# Redesigning a nanobody against a halobacterial DUF7344 protein

The target is a DUF7344 domain-containing protein from Halobacteria, possibly represented here by a single domain. The site is an acid-rich surface of helices and loops, and the binder is a 113-residue nanobody.

Target sequence: MRYEDEKKFQRNNYYRDPPVALMETLDEIFSLFSEERRRYVLYYLDQVGGKVSIDELVEQIHDWETSSSHDSAPPDEFEKITISLGHNHLPQIEDATHIEFQRENEQIWISSLSVETDVLLSVSKAIEQPSNSTDINLGTDP

Starting binder: EVQLVESGGGVVQPGGSLRLSCVASRIDFSLGIMAWYRQTPGNQRDWLATITSSGRRYYADSVKGRFTVSRDNAKNTVYLQMNSLRPEDTALYYCRDLVLQYWGQGTLVTVSS

Here is the predicted structure of the unmutated complex.
């Protein structure tokens, strides 16, 4: 995985995809953000900024989806998240051209993402404000 | 390619206690979100308890207050402490990795006088 022309050392090495690729990715970007669980995957991978195990991801998604409910988590709740990650959400993220998604030895991470995706991710997270199940009862959140 | 191995089963009198252990057969495999089940002849496996990688614990109503799930990540081991055992707790006990969906072979617990 090596570039023979060392053009990457130019001062601005954030070069974007060509305009045609951007036009194609607009539908991909919106589709990628169309499901809450898939957004949670992206939020968490971005938040960690490094390698994440599938177990860690499943636990975090479960925590965000159940908010403050701690005492009712039959095993099928974790299994359903796992199945949806494997069959739906992770494949869609892996296929996205505006995200460099990596997987190695049951660990996953985002190594880079386009500026457009980063902006939408930040805005989406700010609007959604996923809450941990630590019983933060603010009462005034929208 | 990864096998879970339960141990600690045996014969115990009613009111007694046992501690079950679950380990992975490969040293390079880290246990994740783990659950305990039991099975009596002719029945499906019943869920008993779950422990997450961070140590959150969940229990079925039938065992709440009597059974405790725990983990020791340094030993890569998950435990089920069973107290106040009853004859109806007699079963084959399994651990399971919920994400990778591996099962162990089971360890037999018999509660009888």
């Amino acid at each position: 995985m090596r570039y023979e022309d060392e053009k990457k050392f130019q001062r601005n090495n954030y070069y974007r995809d060509p305009p045609v690729a951007l036009m194609e990715t607009l539908d991909e970007i919106f589709s990628l953000f169309s499901e809450e669980r898939r957004r949670y995957v992206l939020y968490y991978l971005d938040q960690v900024g490094g390698k994440v195990s599938i177990d860690e991801l499943v636990e975090q998604i479960h925590d965000w989806e159940t908010s403050s409910s701690h005492d009712s988590a039959p095993p099928d709740e974790f299994e359903k998240i796992t199945i949806s990650l494997g069959h739906n959400h992770l494949p869609q993220i892996e296929d996205a051209t505006h995200i460099e998604f990596q997987r190695e030895n049951e660990q996953i991470w985002i190594s880079s993402l386009s500026v457009e995706t980063d902006v939408l991710l930040s805005v989406s997270k700010a609007i959604e404000q996923p809450s941990n199940s630590t019983d933060i009862n603010l009462g005034t959140d929208p | 390619e990864v096998q879970l191995v339960e141990s600690g089963g045996g014969v115990v009198q009613p009111g007694g206690s046992l501690r079950l252990s679950c380990v992975a057969s490969r040293i390079d495999f880290s246990l994740g979100i783990m659950a305990w089940y039991r099975q009596t002849p002719g029945n499906q496996r019943d869920w008993l308890a779950t422990i997450t990688s961070s140590g959150r614990r969940y229990y079925a109503d039938s065992v709440k207050g009597r059974f405790t799930v725990s983990r020791d990540n340094a030993k890569n081991t998950v435990y089920l402490q069973m107290n106040s055992l009853r004859p109806e707790d007699t079963a084959l006990y399994y651990c399971r990795d919920l994400v990778l969906q591996y099962w162990g072979q089971g360890t037999l617990v018999t509660v009888s006088s």

All structures and effects on binding here are computed, with none measured in a laboratory. Numbering runs sequentially along each chain, without an antibody scheme. Each round makes its substitutions in the binder and compares the result with the best design so far.

## Round 1: T to S at position 52, L to I at position 100

Problem: In CDR2, T52 hydrogen-bonds to the target's E59 and rests against its F78. In CDR3, L100 grazes the target's E106. Is the variant predicted to bind worse?

Solution: Yes, far worse, so it is dropped. S52 keeps the hydrogen bond but loses F78, and I100 has no steady contact. Threonine's methyl group may matter, though the substitutions are not tested separately.

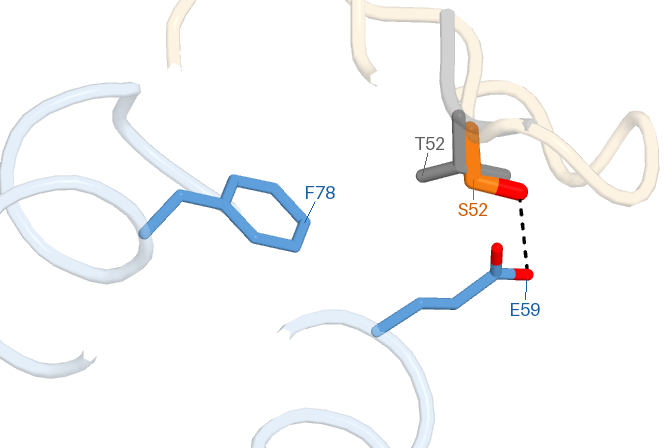
T to S at position 52 beside the target's E59 and F78, with the old side chain gray, the new one orange and target residues blue. These views use one predicted model apiece and draw its polar contacts as dashes; some don't hold up in repeat predictions, and the text doesn't count them.

## Round 2: F to Y at position 29, S to R at position 53

Problem: F29 in CDR1 has no steady contact, while the backbone of S53 hydrogen-bonds to the target's E59. Will these substitutions strengthen predicted binding?

Solution: Yes, and both are carried forward. R53 forms a salt bridge with the target's D55, while Y29 remains uninvolved. An unfavorable approach of the binder's D97 to that aspartate also disappears. Better charge matching probably explains the gain.

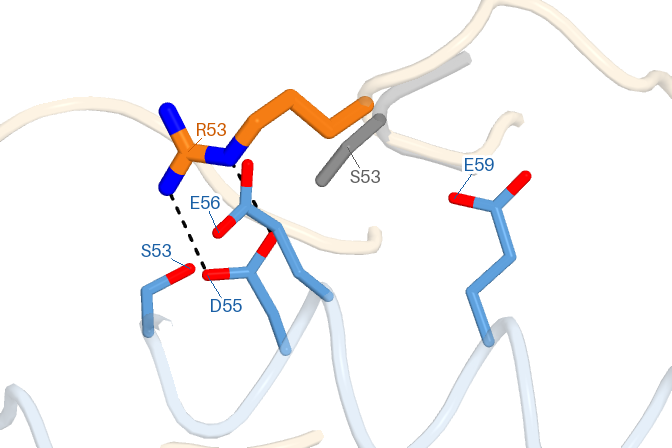
S to R at position 53, with the target's S53, D55, E56 and E59.

## Round 3: G to L at position 32, Y to F at position 58

Problem: G32 in CDR1 just brushes the target's D55, and Y58 in CDR2 lies against its A73 and F78. With these substitutions, would the modelled grip be firmer?

Solution: No, far weaker, and both are discarded. F58 touches the target's H62 and F78, while L32 presses on its D55. A greasy group beside that charge, or the loss of glycine's flexibility or tyrosine's hydroxyl, could be responsible.

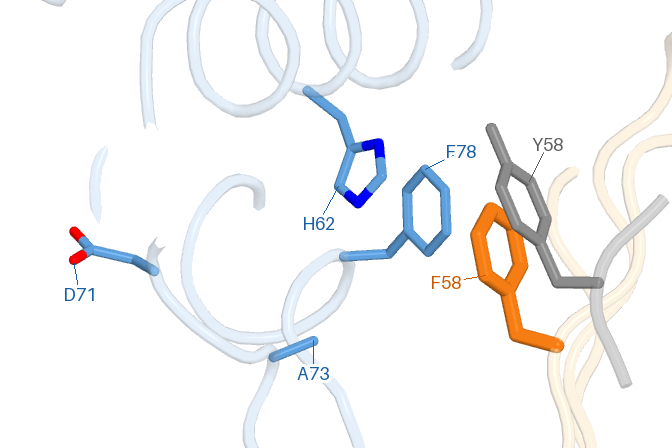
Y to F at position 58, with the target's H62, D71, A73 and F78.

## Round 4: I to L at position 33, T to G at position 50

Problem: I33 in CDR1 nestles among the target's D55, V58, E59 and F78, and T50 in CDR2 also touches F78. Briefly, what happens to predicted binding?

Solution: It is impaired, so neither stays. L33 reaches only F78, and G50 has no steady contact. Both substitutions thin the packing, and leucine's different branching may fit this spot poorly.

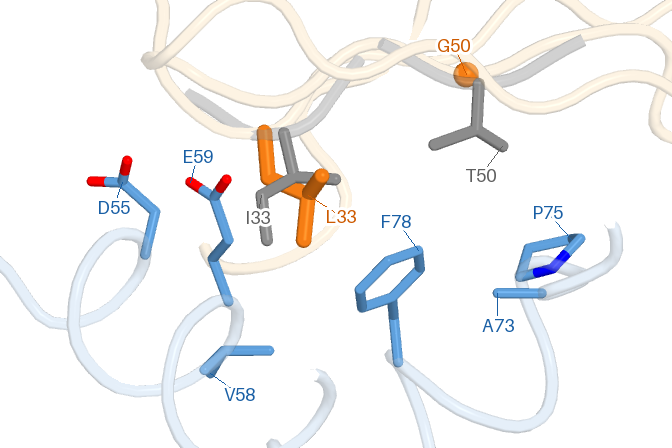
I to L at position 33 and T to G at position 50, with the target's D55, V58, E59, A73, P75 and F78.

## Round 5: L to P at positions 98 and 100

Problem: In CDR3, L98 contacts the target's P75 and F78, and L100 its E106. Is this pair a predicted gain in affinity?

Solution: No, a large loss, and it is rejected. The binder cannot be placed reliably on the target. Prolines restrict the backbone, and two so close together may distort the loop.

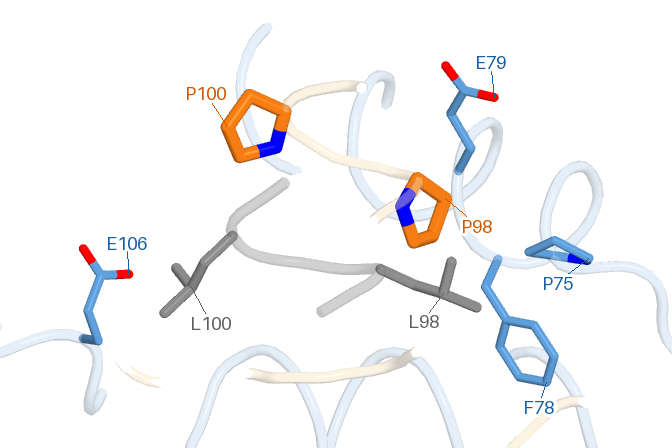
L to P at positions 98 and 100, with the target's P75, F78, E79 and E106.

## Round 6: R to K at position 56, L to Q at position 100

Problem: R56 in CDR2 forms a salt bridge with the target's D63, and L100 leans on its E106. Is the variant expected to bind worse?

Solution: No, better, and both are kept. K56 preserves the salt bridge, and Q100 hydrogen-bonds to E106. An amide plausibly suits that carboxylate better than leucine does, although lysine may contribute too.

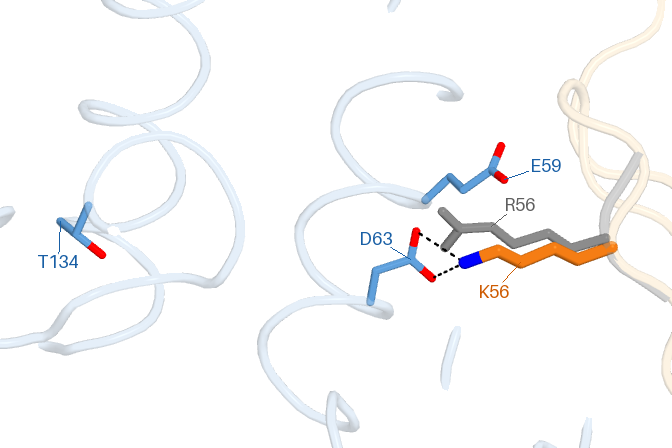
R to K at position 56, with the target's E59, D63 and T134.

## Round 7: T to A at position 52, K to R at position 56, R to Y at position 96

Problem: T52 meets the target's E59 and F78, while K56 and CDR3's R96 pair with its D63 and E79, respectively. Will the modelled binder engage more strongly?

Solution: No, far less strongly, so nothing is kept. A52 loses the E59 hydrogen bond and the F78 contact, and Y96 trades a salt bridge for a hydrogen bond. R56 still pairs with D63, making the other two likelier causes.

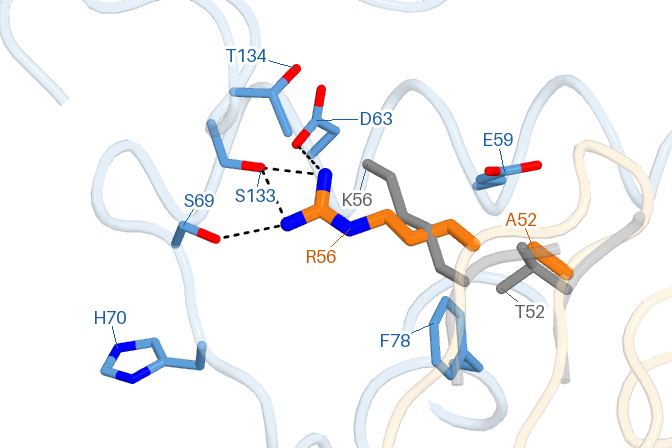
K to R at position 56 and T to A at position 52, with the target's E59, D63, S69, H70, F78, S133 and T134.

## Round 8: S to K at position 30, L to V at position 98

Problem: S30 in CDR1 has no steady contact, while L98 touches the target's P75, F78 and E79. Would these substitutions give a firmer predicted hold?

Solution: No, about as firm as before, and the best design so far stands. K30 makes no lasting contact, and V98 retains only P75. A new backbone hydrogen bond between the binder's Y59 and the target's D71 may offset the lost packing.

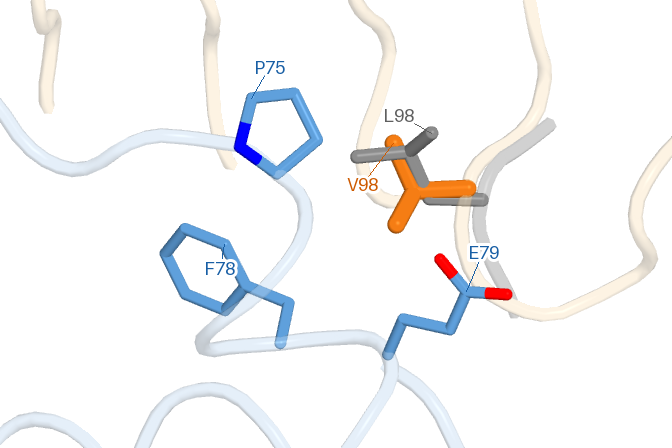
L to V at position 98, with the target's P75, F78 and E79.

## Round 9: I to R at position 33, R to Y at position 53, L to I at position 98

Problem: I33 sits against the target's D55, V58, E59 and F78. R53 pairs with its D55, and L98 covers its P75, F78 and E79. In short, what is the computed effect on binding?

Solution: It is greatly impaired, and the variant is dropped. No trustworthy binding arrangement emerges. Arginine may be too long and polar for position 33, and tyrosine cannot maintain the salt bridge.

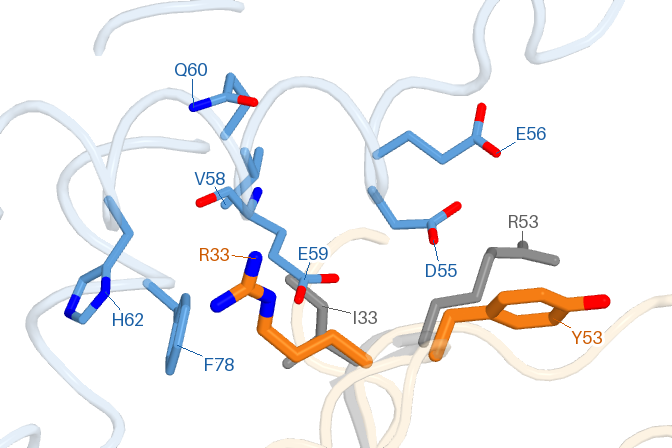
I to R at position 33 and R to Y at position 53, laid onto the earlier design's pose, with the target's D55, E56, V58, E59, Q60, H62 and F78.

## Round 10: S to T at position 54, K to Q at position 56, V to T at position 99

Problem: S54 in CDR2 hydrogen-bonds to the target's E59 through backbone and side chain, and K56 pairs with its D63. V99 in CDR3 touches its I54, D55 and V58. Does predicted affinity improve?

Solution: No, it falls sharply, and all are discarded. T54 loses the backbone bond, Q56 loses D63, and the more polar T99 loses I54. The binder's R53 also lets go of D55. These losses probably add up.

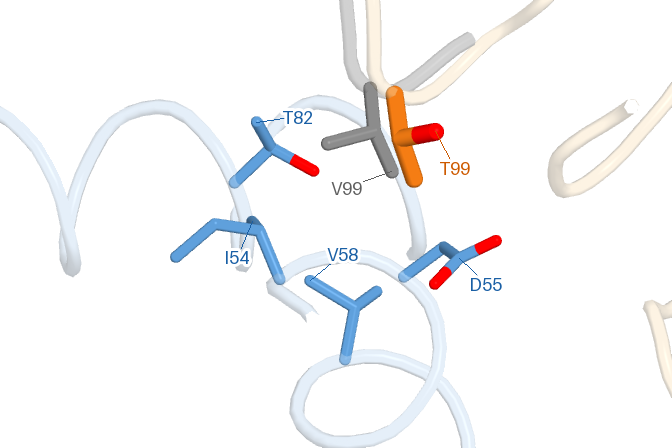
V to T at position 99, with the target's I54, D55, V58 and T82.

## Round 11: L to P at position 31, Y to R at position 59, L to V at position 98

Problem: L31 in CDR1 and Y59 in CDR2 have no steady contacts, while L98 touches the target's P75, F78 and E79. Is the variant worse at binding in the model?

Solution: No, better, and all three are carried forward. P31 stays uninvolved, V98 keeps only P75, and R59 forms a backbone hydrogen bond with the target's D71. Round 8 has that bond and V98 without a gain, so contacts alone do not explain the result. Proline's stiffness or arginine's charge may help.

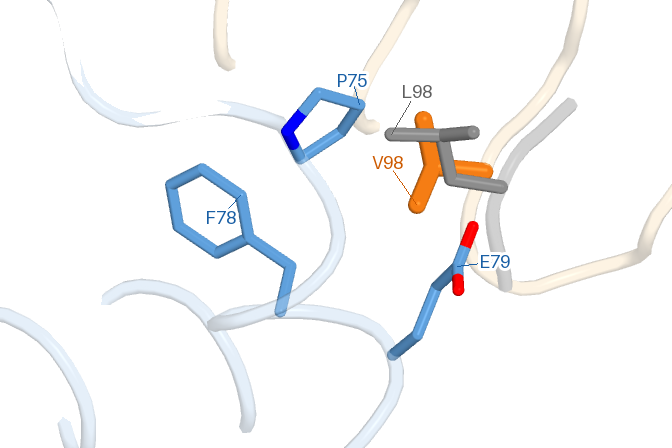
L to V at position 98, with the target's P75, F78 and E79.

## Round 12: R to Y at position 53, V to P at position 98

Problem: R53 pairs with the target's D55 and touches its E56, while V98 rests on its P75. Will the binder be predicted to engage more strongly?

Solution: No, less strongly, so neither is kept. P98 adds contact with the target's F78, and Y53 still touches E56. However, the D55 salt bridge and the backbone bond to the target's D71 vanish, probably outweighing the added packing.

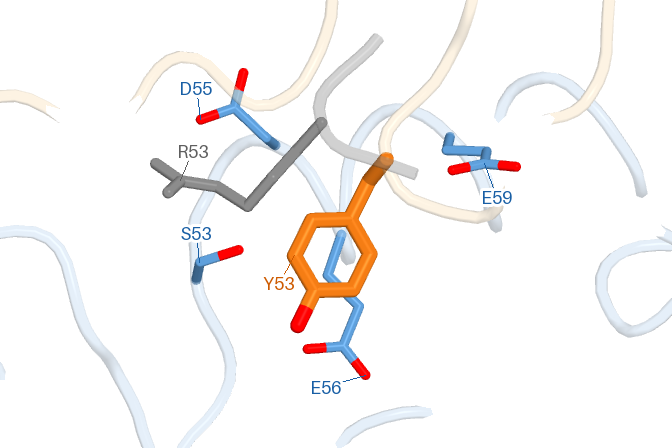
R to Y at position 53, with the target's S53, D55, E56 and E59.

## Round 13: I to R at position 33, S to R at position 54, Y to H at position 58

Problem: I33 contacts the target's D55, V58 and F78, S54 bonds to its E59, and Y58 lies along its H62, D71 and F78. Would the computed hold be firmer with these substitutions?

Solution: No, far weaker, and the variant is rejected. Its placement on the target is uncertain. Despite the nearby acids, the arginines may crowd spaces that suit smaller residues.

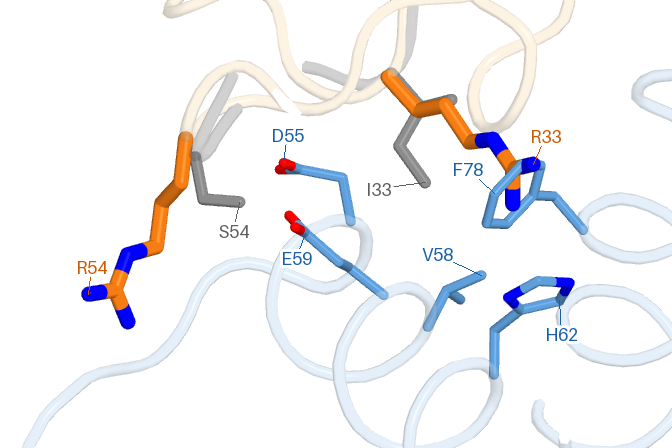
I to R at position 33 and S to R at position 54, laid onto the earlier design's pose, with the target's D55, V58, E59, H62 and F78.

## Round 14: I to R at position 33, K to N at position 56

Problem: I33 lies against the target's D55, V58 and F78, and K56 pairs with its D63. Briefly, how does predicted binding respond?

Solution: It is badly impaired, and both are dropped. Again no dependable complex emerges. Every variant with R33 shares this outcome, which implicates it, although neutral N56 also gives up a salt bridge.

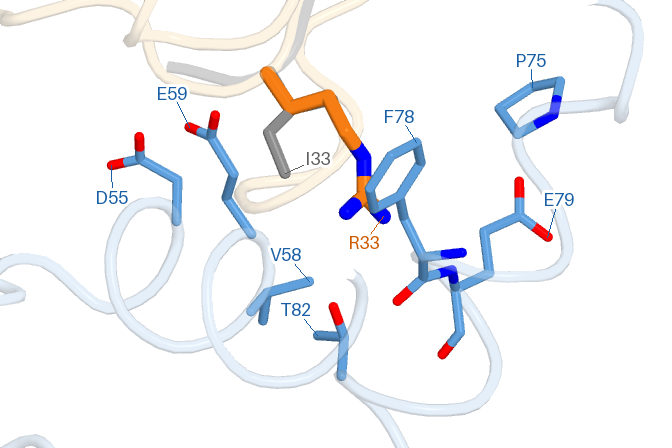
I to R at position 33, laid onto the earlier design's pose, with the target's D55, V58, E59, P75, F78, E79 and T82.

## Round 15: K to Y at position 56, Y to E at position 58, Y59's replacement R to H at position 59

Problem: K56 pairs with the target's D63, Y58 touches its H62, D71 and F78, and R59 bonds to its D71 backbone. Is this set a predicted gain in affinity?

Solution: No, a large loss, and it is discarded. The binder adopts a different pose, with Y56 on the target's E79 and I83, E58 on its I83, and H59 without a steady partner. Removing positive charges and adding a negative one probably suits this acidic surface poorly.

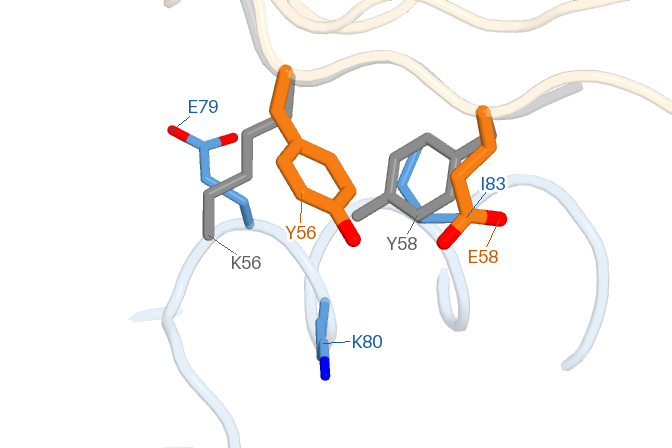
Y to E at position 58 and K to Y at position 56, with the old binder laid onto the new pose beside the target's E79, K80 and I83.

## The overall best design

The round 11 design, carrying Y29, P31, R53, K56, R59, V98 and Q100, is predicted to bind far better than the start, with a confidently modelled interface.

Final binder: EVQLVESGGGVVQPGGSLRLSCVASRIDYSPGIMAWYRQTPGNQRDWLATITRSGKRYRADSVKGRFTVSRDNAKNTVYLQMNSLRPEDTALYYCRDVVQQYWGQGTLVTVSS

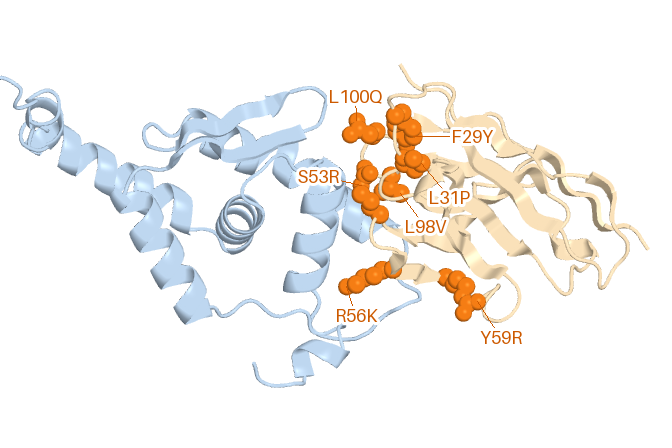
The whole final complex, with the target pale blue, the binder pale orange and side chains that differ from the start as orange spheres.

## What this target wants

The predictions favor a snug, largely nonpolar center. The binder's I33 and V99 cover the target's V58, its I33, T52 and Y58 meet the target's F78, and its W47 and V98 rest on the target's P75.

Around that center, they favor positive side chains at binder positions 53, 56 and 96, facing the target's D55, D63 and E79. Small hydroxyl-bearing residues, T52 and S54, suit the target's E59, and glutamine at position 100 suits its E106.

The predictions argue against arginine at position 33, trimming T52, neutralizing the salt bridges, an acid at position 58 and paired prolines in CDR3. Because every round combines substitutions, these preferences for individual positions remain inferences.